Side-chain edits in an antibody Fv designed against ribosomal protein eS24

The target was eS24, a protein of the small ribosomal subunit, from Candidatus Thermoplasmatota. The binding site comprised a helix, the loop following it, and the neighboring strands and N-terminus.

Target sequence: MGLSMELVDRRENKLLRRLELRLKVFHPGMPTPSRKDVKALVAANLGVPEDRVIVAYVKTPFGTDYSKAYVKVYESVEDAKKIEPDYVLRRNGLIGGE

Starting Fv: VH: EVQLVESGGGLVQPGGSLRLSCAASGFTVDGNAMSWVRQAPGKGLEWVSVIFVGRPPRYADSVKGRFTISRHNSKNTLYLQMNSLRAEDTAVYYCARIDLRGLVWGQGTTVTVSS VL: DIVMTQSPSFLSASVGDRVTITCRASQGISSKLAWYQQKPGKAPKLLIYAASSLQSGVPSRFSGSGSGTEFTLTISSLQPEDFATYYCQQAYDLLSLTFGQGTKLEIK

Predicted structure:
């Protein structure tokens, strides 16, 4: 048994060259997945490299076995680096530092 | 409570067609990458096809142009349409969900291609 | 495609033996490797994921190790229910899922 996701909403943002995804990530019997877990899950399900995937948030409603996630999937890692602020890139492992 | 149940296998003559179905429960096929893997009698596991969220499906060279993977989201079902079947397509066909740890497997359905 | 090569293809062993099966990838796959057990007439069962992590419900006599291109599955003391065919699978490139050719483990 592992993580699964349900796509709640999908929007293509052509100006920013990215997909904007709202998801449910189901994790029965497990703690809230990390940003790294959600990043890997989305990359695997879309068949894209992980470095194109930016996890904006992961939140678990009280008393549930799923988390809500908002995720951006860029056409290239260069596009993500142009658009996302440094703290977001750092939290997603695209640039170094604390 | 995750289950994958394949159906639609059977005996078919070379050149014939068959559609396999995989009914999913405990998760939605819409949003999860899904795959077909087959195993010929006495042989190893062979990947057949994968369908992702939001990009074109991919196929093994041995079936490309003859097989089509698809899904019906409201029925929560994955399909494999197999055309121009050959004797070497004889196998147990497994439906699978792609998970980060490994594949989540169905029980398999048997396809026999024989005169 | 990433080619996965298992060794040996066939292994004969006795209950209580320590058994090691190896899997080599044609390129680095980090630790993204799964091991499956398959008994006749049944679907494969996940044993090990991420090269060394034991799947829930799998006995502790099973262990995995390795990273990069070389991986091993070890059964520390064979039990009668362990006679089966074992497969490795790379989980690095999900665009083309590839498996080792299998190792059939039979009773001596």
């Amino acid at each position: 048994m592992g993580l699964s996701m349900e796509l709640v909403d999908r929007r293509e943002n052509k100006l920013l060259r990215r997909l904007e995804l709202r998801l449910k990530v189901f994790h029965p019997g497990m703690p809230t997945p990390s940003r790294k877990d959600v990043k890997a899950l989305v990359a695997a399900n879309l068949g894209v490299p992980e470095d194109r995937v930016i996890v904006a948030y992961v939140k678990t409603p009280f008393g549930t076995d799923y988390s809500k996630a908002y995720v951006k999937v860029y056409e290239s890692v260069e596009d993500a680096k142009k658009i996302e602020p440094d703290y977001v890139l750092r939290r997603n492992g695209l640039i170094g530092g604390e | 409570e995750v289950q994958l149940v394949e159906s639609g296998g059977g005996l078919v003559q070379p050149g014939g067609s068959l559609r396999l179905s995989c009914a999913a429960s405990g998760f939605t096929v819409d949003g999860n990458a899904m795959s077909w893997v087959r195993q010929a009698p006495g042989k190893g596991l062979e990947w057949v096809s994968v369908i992702f969220v939001g990009r074109p499906p991919r196929y093994a060279d041995s079936v490309k142009g003859r097989f089509t993977i698809s899904r019906h989201n409201s029925k929560n079902t994955l399909y494999l349409q197999m055309n121009s079947l050959r004797a070497e397509d004889t196998a147990v066909y497994y439906c699978a969900r792609i998970d980060l740890r490994g594949l989540v497997w169905g029980q398999g359905t048997t396809v026999t291609v024989s005169s | 495609d990433i080619v996965m090569t298992q060794s040996p293809s066939f292994l004969s062993a006795s209950v209580g033996d320590r058994v090691t099966i190896t899997c080599r990838a044609s390129q680095g796959i980090s630790s993204k490797l799964a091991w499956y057990q398959q008994k006749p007439g049944k679907a494969p069962k996940l044993l090990i994921y991420a090269a060394s992590s034991l799947q829930s419900g799998v006995p502790s006599r099973f262990s995995g190790s390795g990273s990069g291109t070389e991986f091993t599955l070890t059964i520390s003391s064979l039990q009668p229910e362990d006679f089966a065919t074992y497969y490795c699978q790379q989980a690095y490139d999900l665009l083309s899922l590839t498996f080792g050719q299998g190792t059939k483990l039979e009773i001596k």

Residues were numbered sequentially along each chain, without an antibody numbering scheme. All structures and outcomes were computed from predicted complexes and their interfaces, and none was measured. Each mutant was made from the best design so far, called the reference.

When heavy-chain p.Arg97Tyr and light-chain p.Gln55Leu were modeled together, the complex was destabilized. In CDR-H3, Arg97 had grazed target Gly2, Leu3 and Ser4, whereas tyrosine rested against Ser4. In CDR-L2, leucine gave up a faint contact with target Met1. Other heavy-chain residues gained packing, so the contacts did not explain the decline, and neither edit could be blamed alone.

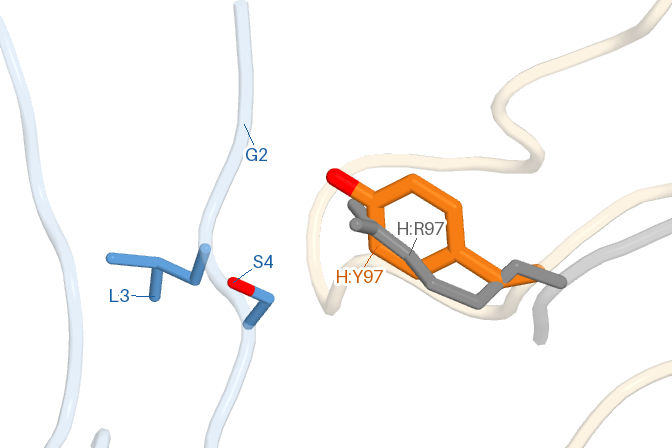
Heavy-chain p.Arg97Tyr, with the old side chain in gray, the new one in orange, and target Gly2, Leu3 and Ser4 in blue. Throughout, dashed lines are the polar contacts of just the one model drawn; the discussion ignores those that don't recur across predictions.

The mutant bearing heavy-chain p.Ala33Met was predicted to bind far worse than the reference. Ala33, in CDR-H1, had lain against target Asn45 and formed a backbone hydrogen bond with it. With methionine, the Fv could not be placed reliably, which suggested that this close approach left no room for a long side chain.

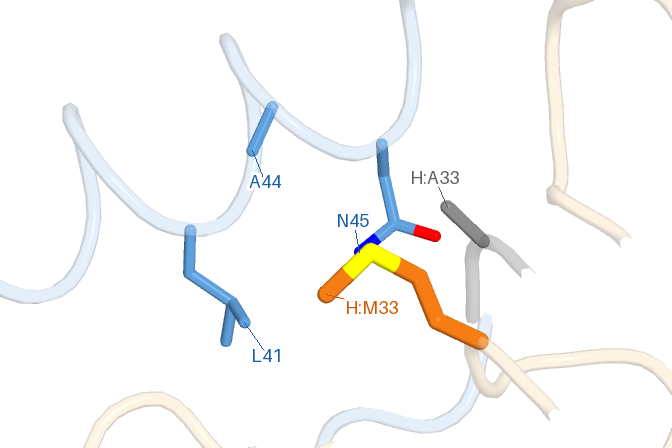
Heavy-chain p.Ala33Met with target Leu41, Ala44 and Asn45.

Predicted affinity after heavy-chain p.Phe52Tyr stood about level with that of the reference. This CDR-H2 ring still covered target Leu46 and Gly47 but no longer Asn45, while heavy-chain Leu100 reached target Asp37. The added hydroxyl made no hydrogen bond to the target, and the edit was not kept.

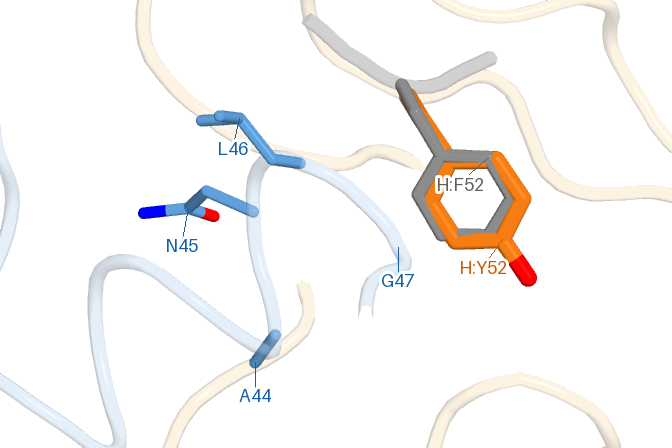
Heavy-chain p.Phe52Tyr with target Ala44, Asn45, Leu46 and Gly47.

Modeling heavy-chain p.Gly31Leu greatly destabilized the complex. Gly31, in CDR-H1, had only brushed target Met5 and Asn45, and the mutant had no dependable binding orientation. A branched, nonpolar side chain may have been a poor match for the polar backbone along the target strand.

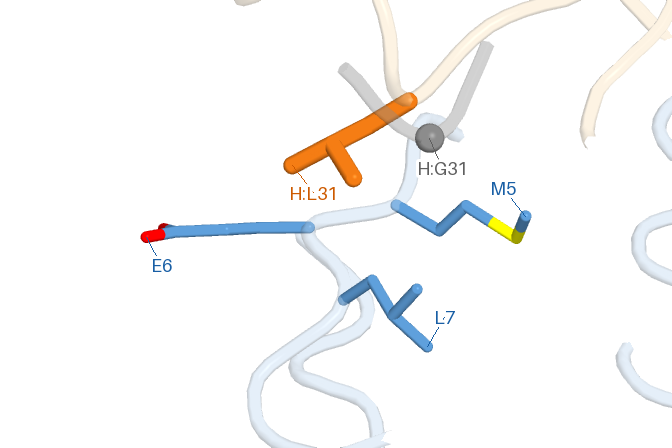
Heavy-chain p.Gly31Leu with target Met5, Glu6 and Leu7.

The Fv carrying heavy-chain p.Val53Thr was expected to hold the target far less well than the reference. Val53, in CDR-H2, had nestled against target Asn45 and Leu46, with a main-chain hydrogen bond to Asn45. Threonine left the placement of the Fv uncertain. Because the two side chains are similar in shape, the likely cost was putting a hydroxyl where a methyl group had packed.

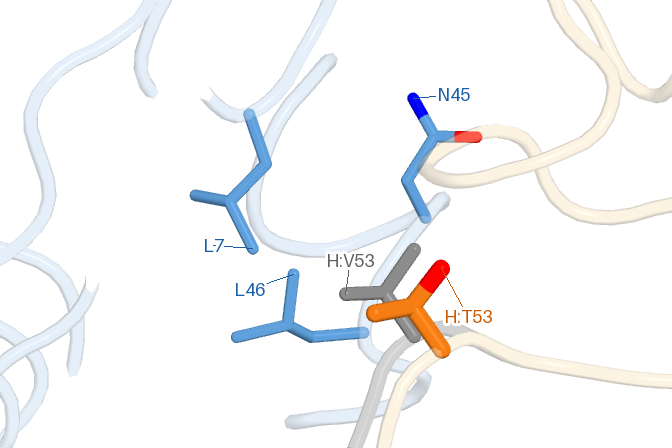
Heavy-chain p.Val53Thr with target Leu7, Asn45 and Leu46.

Computed affinity after heavy-chain p.Gly31Asp rose above that of the reference. Where glycine had made only glancing contact, aspartate lay along target Glu6 and Leu7 and hydrogen-bonded to the Leu7 backbone. Given the result with leucine, the position appeared to reward a side chain able to accept a hydrogen bond from the strand. This mutant became the reference.

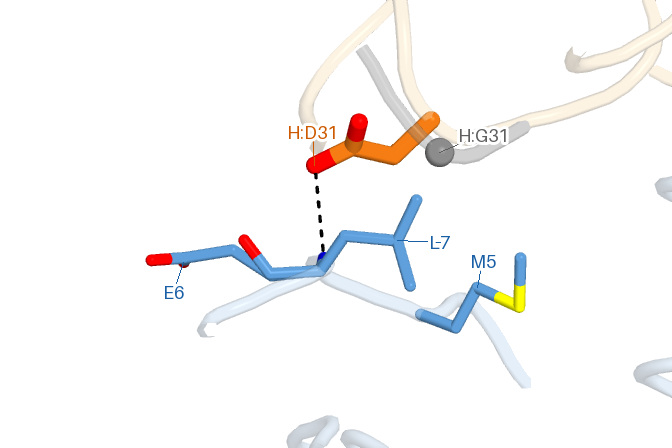
Heavy-chain p.Gly31Asp with target Met5, Glu6 and Leu7.

When heavy-chain p.Thr28Gly and p.Arg97Phe were modeled together, the stability of the complex was essentially unaffected. Glycine removed a marginal CDR-H1 contact with target Glu6. Phenylalanine exchanged arginine's loose N-terminal contacts for packing against target Ser4, and heavy-chain Leu100 reached target Asp37. Small gains and losses may have canceled, and neither edit was retained.

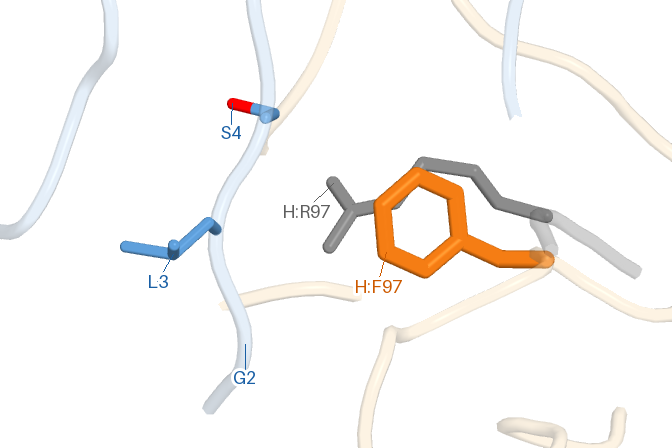
Heavy-chain p.Arg97Phe with target Gly2, Leu3 and Ser4.

The mutant with heavy-chain p.Asn32Ser was predicted to bind much more weakly than the reference. Asn32, in CDR-H1, had leaned on target Ser4 and hydrogen-bonded to the Met5 backbone. Serine only skimmed target Asn45, and the Fv shifted on the target. Although polar, serine was probably too short to reach the strand.

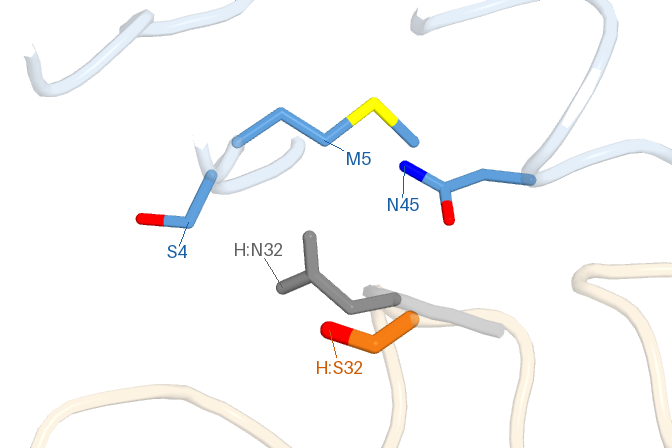
Heavy-chain p.Asn32Ser with target Ser4, Met5 and Asn45.

Modeled affinity after heavy-chain p.Leu100Pro stood above that of the reference. Like leucine, this CDR-H3 proline sat against Ala40 and Leu41 of the target helix. New hydrogen bonds appeared elsewhere, from heavy-chain Asn32 to target Asn45 and from heavy-chain Arg97 to the target Leu3 backbone. The compact, rigid ring may have let these residues settle into better positions. The edit joined Asp31 in the reference.

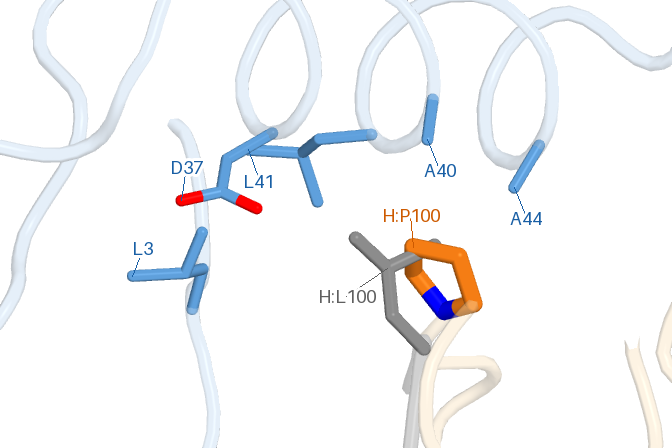
Heavy-chain p.Leu100Pro with target Leu3, Asp37, Ala40, Leu41 and Ala44.

When heavy-chain p.Arg97Glu was modeled, the complex was strongly destabilized. The hydrogen bond to the target Leu3 backbone disappeared, and contact with Ser4 became faint. Glutamate cannot donate a hydrogen bond as arginine does, and its charge may have been unfavorable near heavy-chain Asp99.

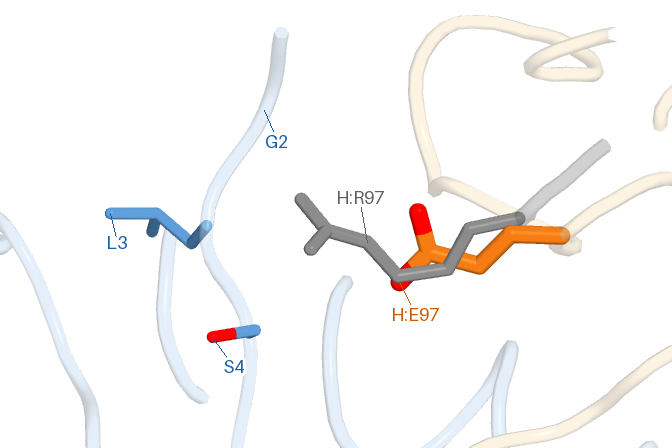
Heavy-chain p.Arg97Glu with target Gly2, Leu3 and Ser4.

The Fv bearing light-chain p.Leu95Gln was predicted to bind about as well as the reference. In CDR-L3, glutamine preserved leucine's contact with target Gly47 and added a hydrogen bond to its backbone, but heavy-chain Arg55 lost its packing there. The exchange appeared even, and leucine was kept.

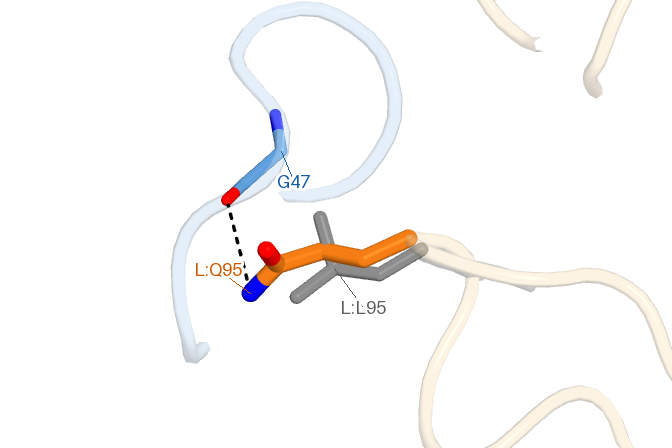
Light-chain p.Leu95Gln with target Gly47.

Expected affinity after heavy-chain p.Ala33Pro and p.Asp99Arg fell far below that of the reference, and no reliable arrangement emerged. Proline lacks an amide hydrogen and could have broken the backbone bond to target Asn45, while arginine could have disrupted the bond from Asp99 to the target Leu3 backbone. Their effects could not be separated.

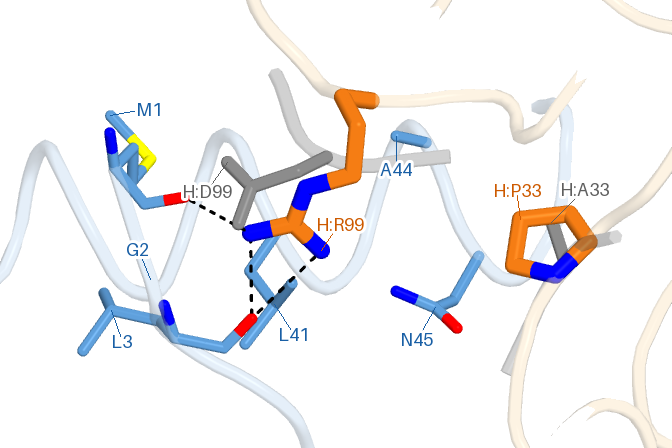
Heavy-chain p.Asp99Arg and p.Ala33Pro with target Met1, Gly2, Leu3, Leu41, Ala44 and Asn45.

Modeling heavy-chain p.Gly54Phe with light-chain p.Leu94Phe stabilized the complex. In CDR-H2, Gly54 had made no lasting contact, whereas phenylalanine met target Leu7, Arg10, Leu19, Leu21 and Leu46. Light-chain Phe94 touched target Ala44, as leucine had. Covering the leucine-rich patch plausibly helped, but neither edit was tested alone. Both entered the reference.

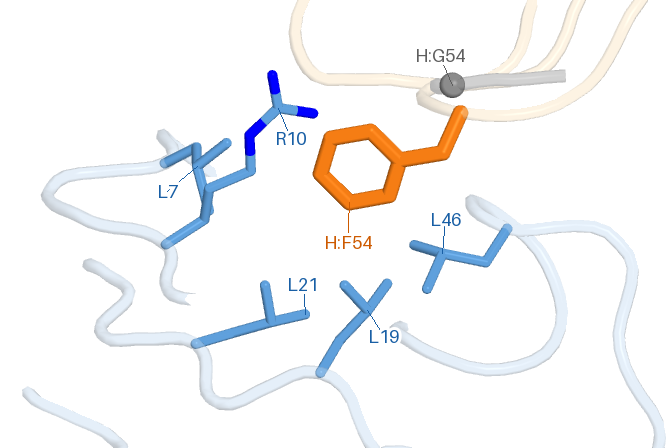
Heavy-chain p.Gly54Phe with target Leu7, Arg10, Leu19, Leu21 and Leu46.

The mutant carrying heavy-chain p.Asn32Tyr was predicted to bind far worse than the reference. Asn32 had bridged the target Met5 backbone and Asn45 through hydrogen bonds. Tyrosine gave no trustworthy placement, probably because its ring was too large for this junction of strand and helix.

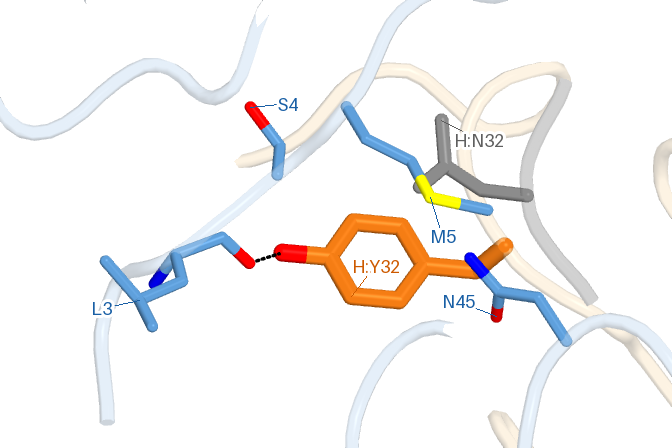
Heavy-chain p.Asn32Tyr with target Leu3, Ser4, Met5 and Asn45.

Computed affinity after heavy-chain p.Asn32Arg stood far below that of the reference. Arginine bonded to the target Leu3 backbone in place of asparagine's contacts, and heavy-chain Asp31 lost its hold on target Glu6 and Leu7. New contacts from heavy-chain Phe54 to target Met5 and heavy-chain Arg55 to target Leu46 did not compensate. The long side chain apparently displaced CDR-H1.

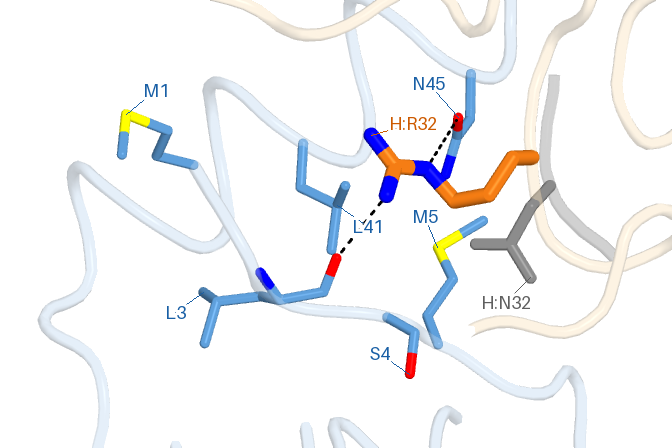
Heavy-chain p.Asn32Arg with target Met1, Leu3, Ser4, Met5, Leu41 and Asn45.

The best design combined heavy-chain p.Gly31Asp, p.Gly54Phe and p.Leu100Pro with light-chain p.Leu94Phe. Its interface was modeled with confidence, and its predicted binding was far better than that of the starting Fv.

Final Fv: VH: EVQLVESGGGLVQPGGSLRLSCAASGFTVDDNAMSWVRQAPGKGLEWVSVIFVFRPPRYADSVKGRFTISRHNSKNTLYLQMNSLRAEDTAVYYCARIDPRGLVWGQGTTVTVSS VL: DIVMTQSPSFLSASVGDRVTITCRASQGISSKLAWYQQKPGKAPKLLIYAASSLQSGVPSRFSGSGSGTEFTLTISSLQPEDFATYYCQQAYDFLSLTFGQGTKLEIK

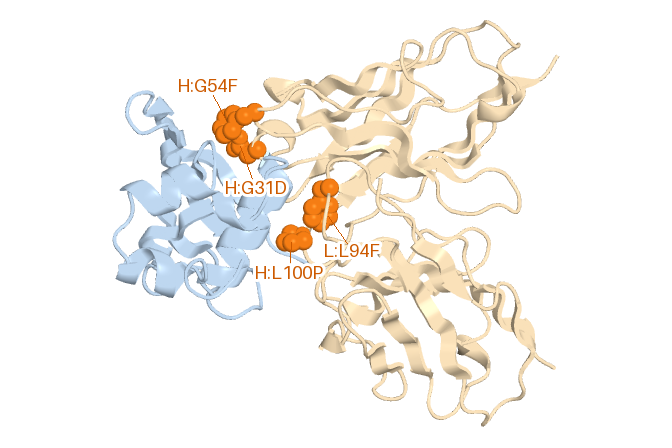
The final complex, with the target in pale blue, the Fv in pale orange and the changed side chains as orange spheres.

Overall, the predictions favored polar side chains that bonded to the target's N-terminal backbone: heavy-chain Asp31 to Leu7, Asn32 to Met5, and Arg97 and Asp99 to Leu3. Against the target helix and following loop, they favored compact nonpolar residues at heavy-chain positions 33, 53 and 100, and accepted either aromatic ring tried at 52. Heavy-chain Phe54 over the leucine patch was favored jointly with light-chain Phe94. Heavy-chain Arg55 at target Gly47 and the salt bridge from light-chain Lys32 to target Glu50 persisted, but neither residue was varied. In the heavy chain, the predictions disfavored leucine at 31, shorter or larger replacements for Asn32, bulk at 33, a hydroxyl at 53 and negative charge at 97.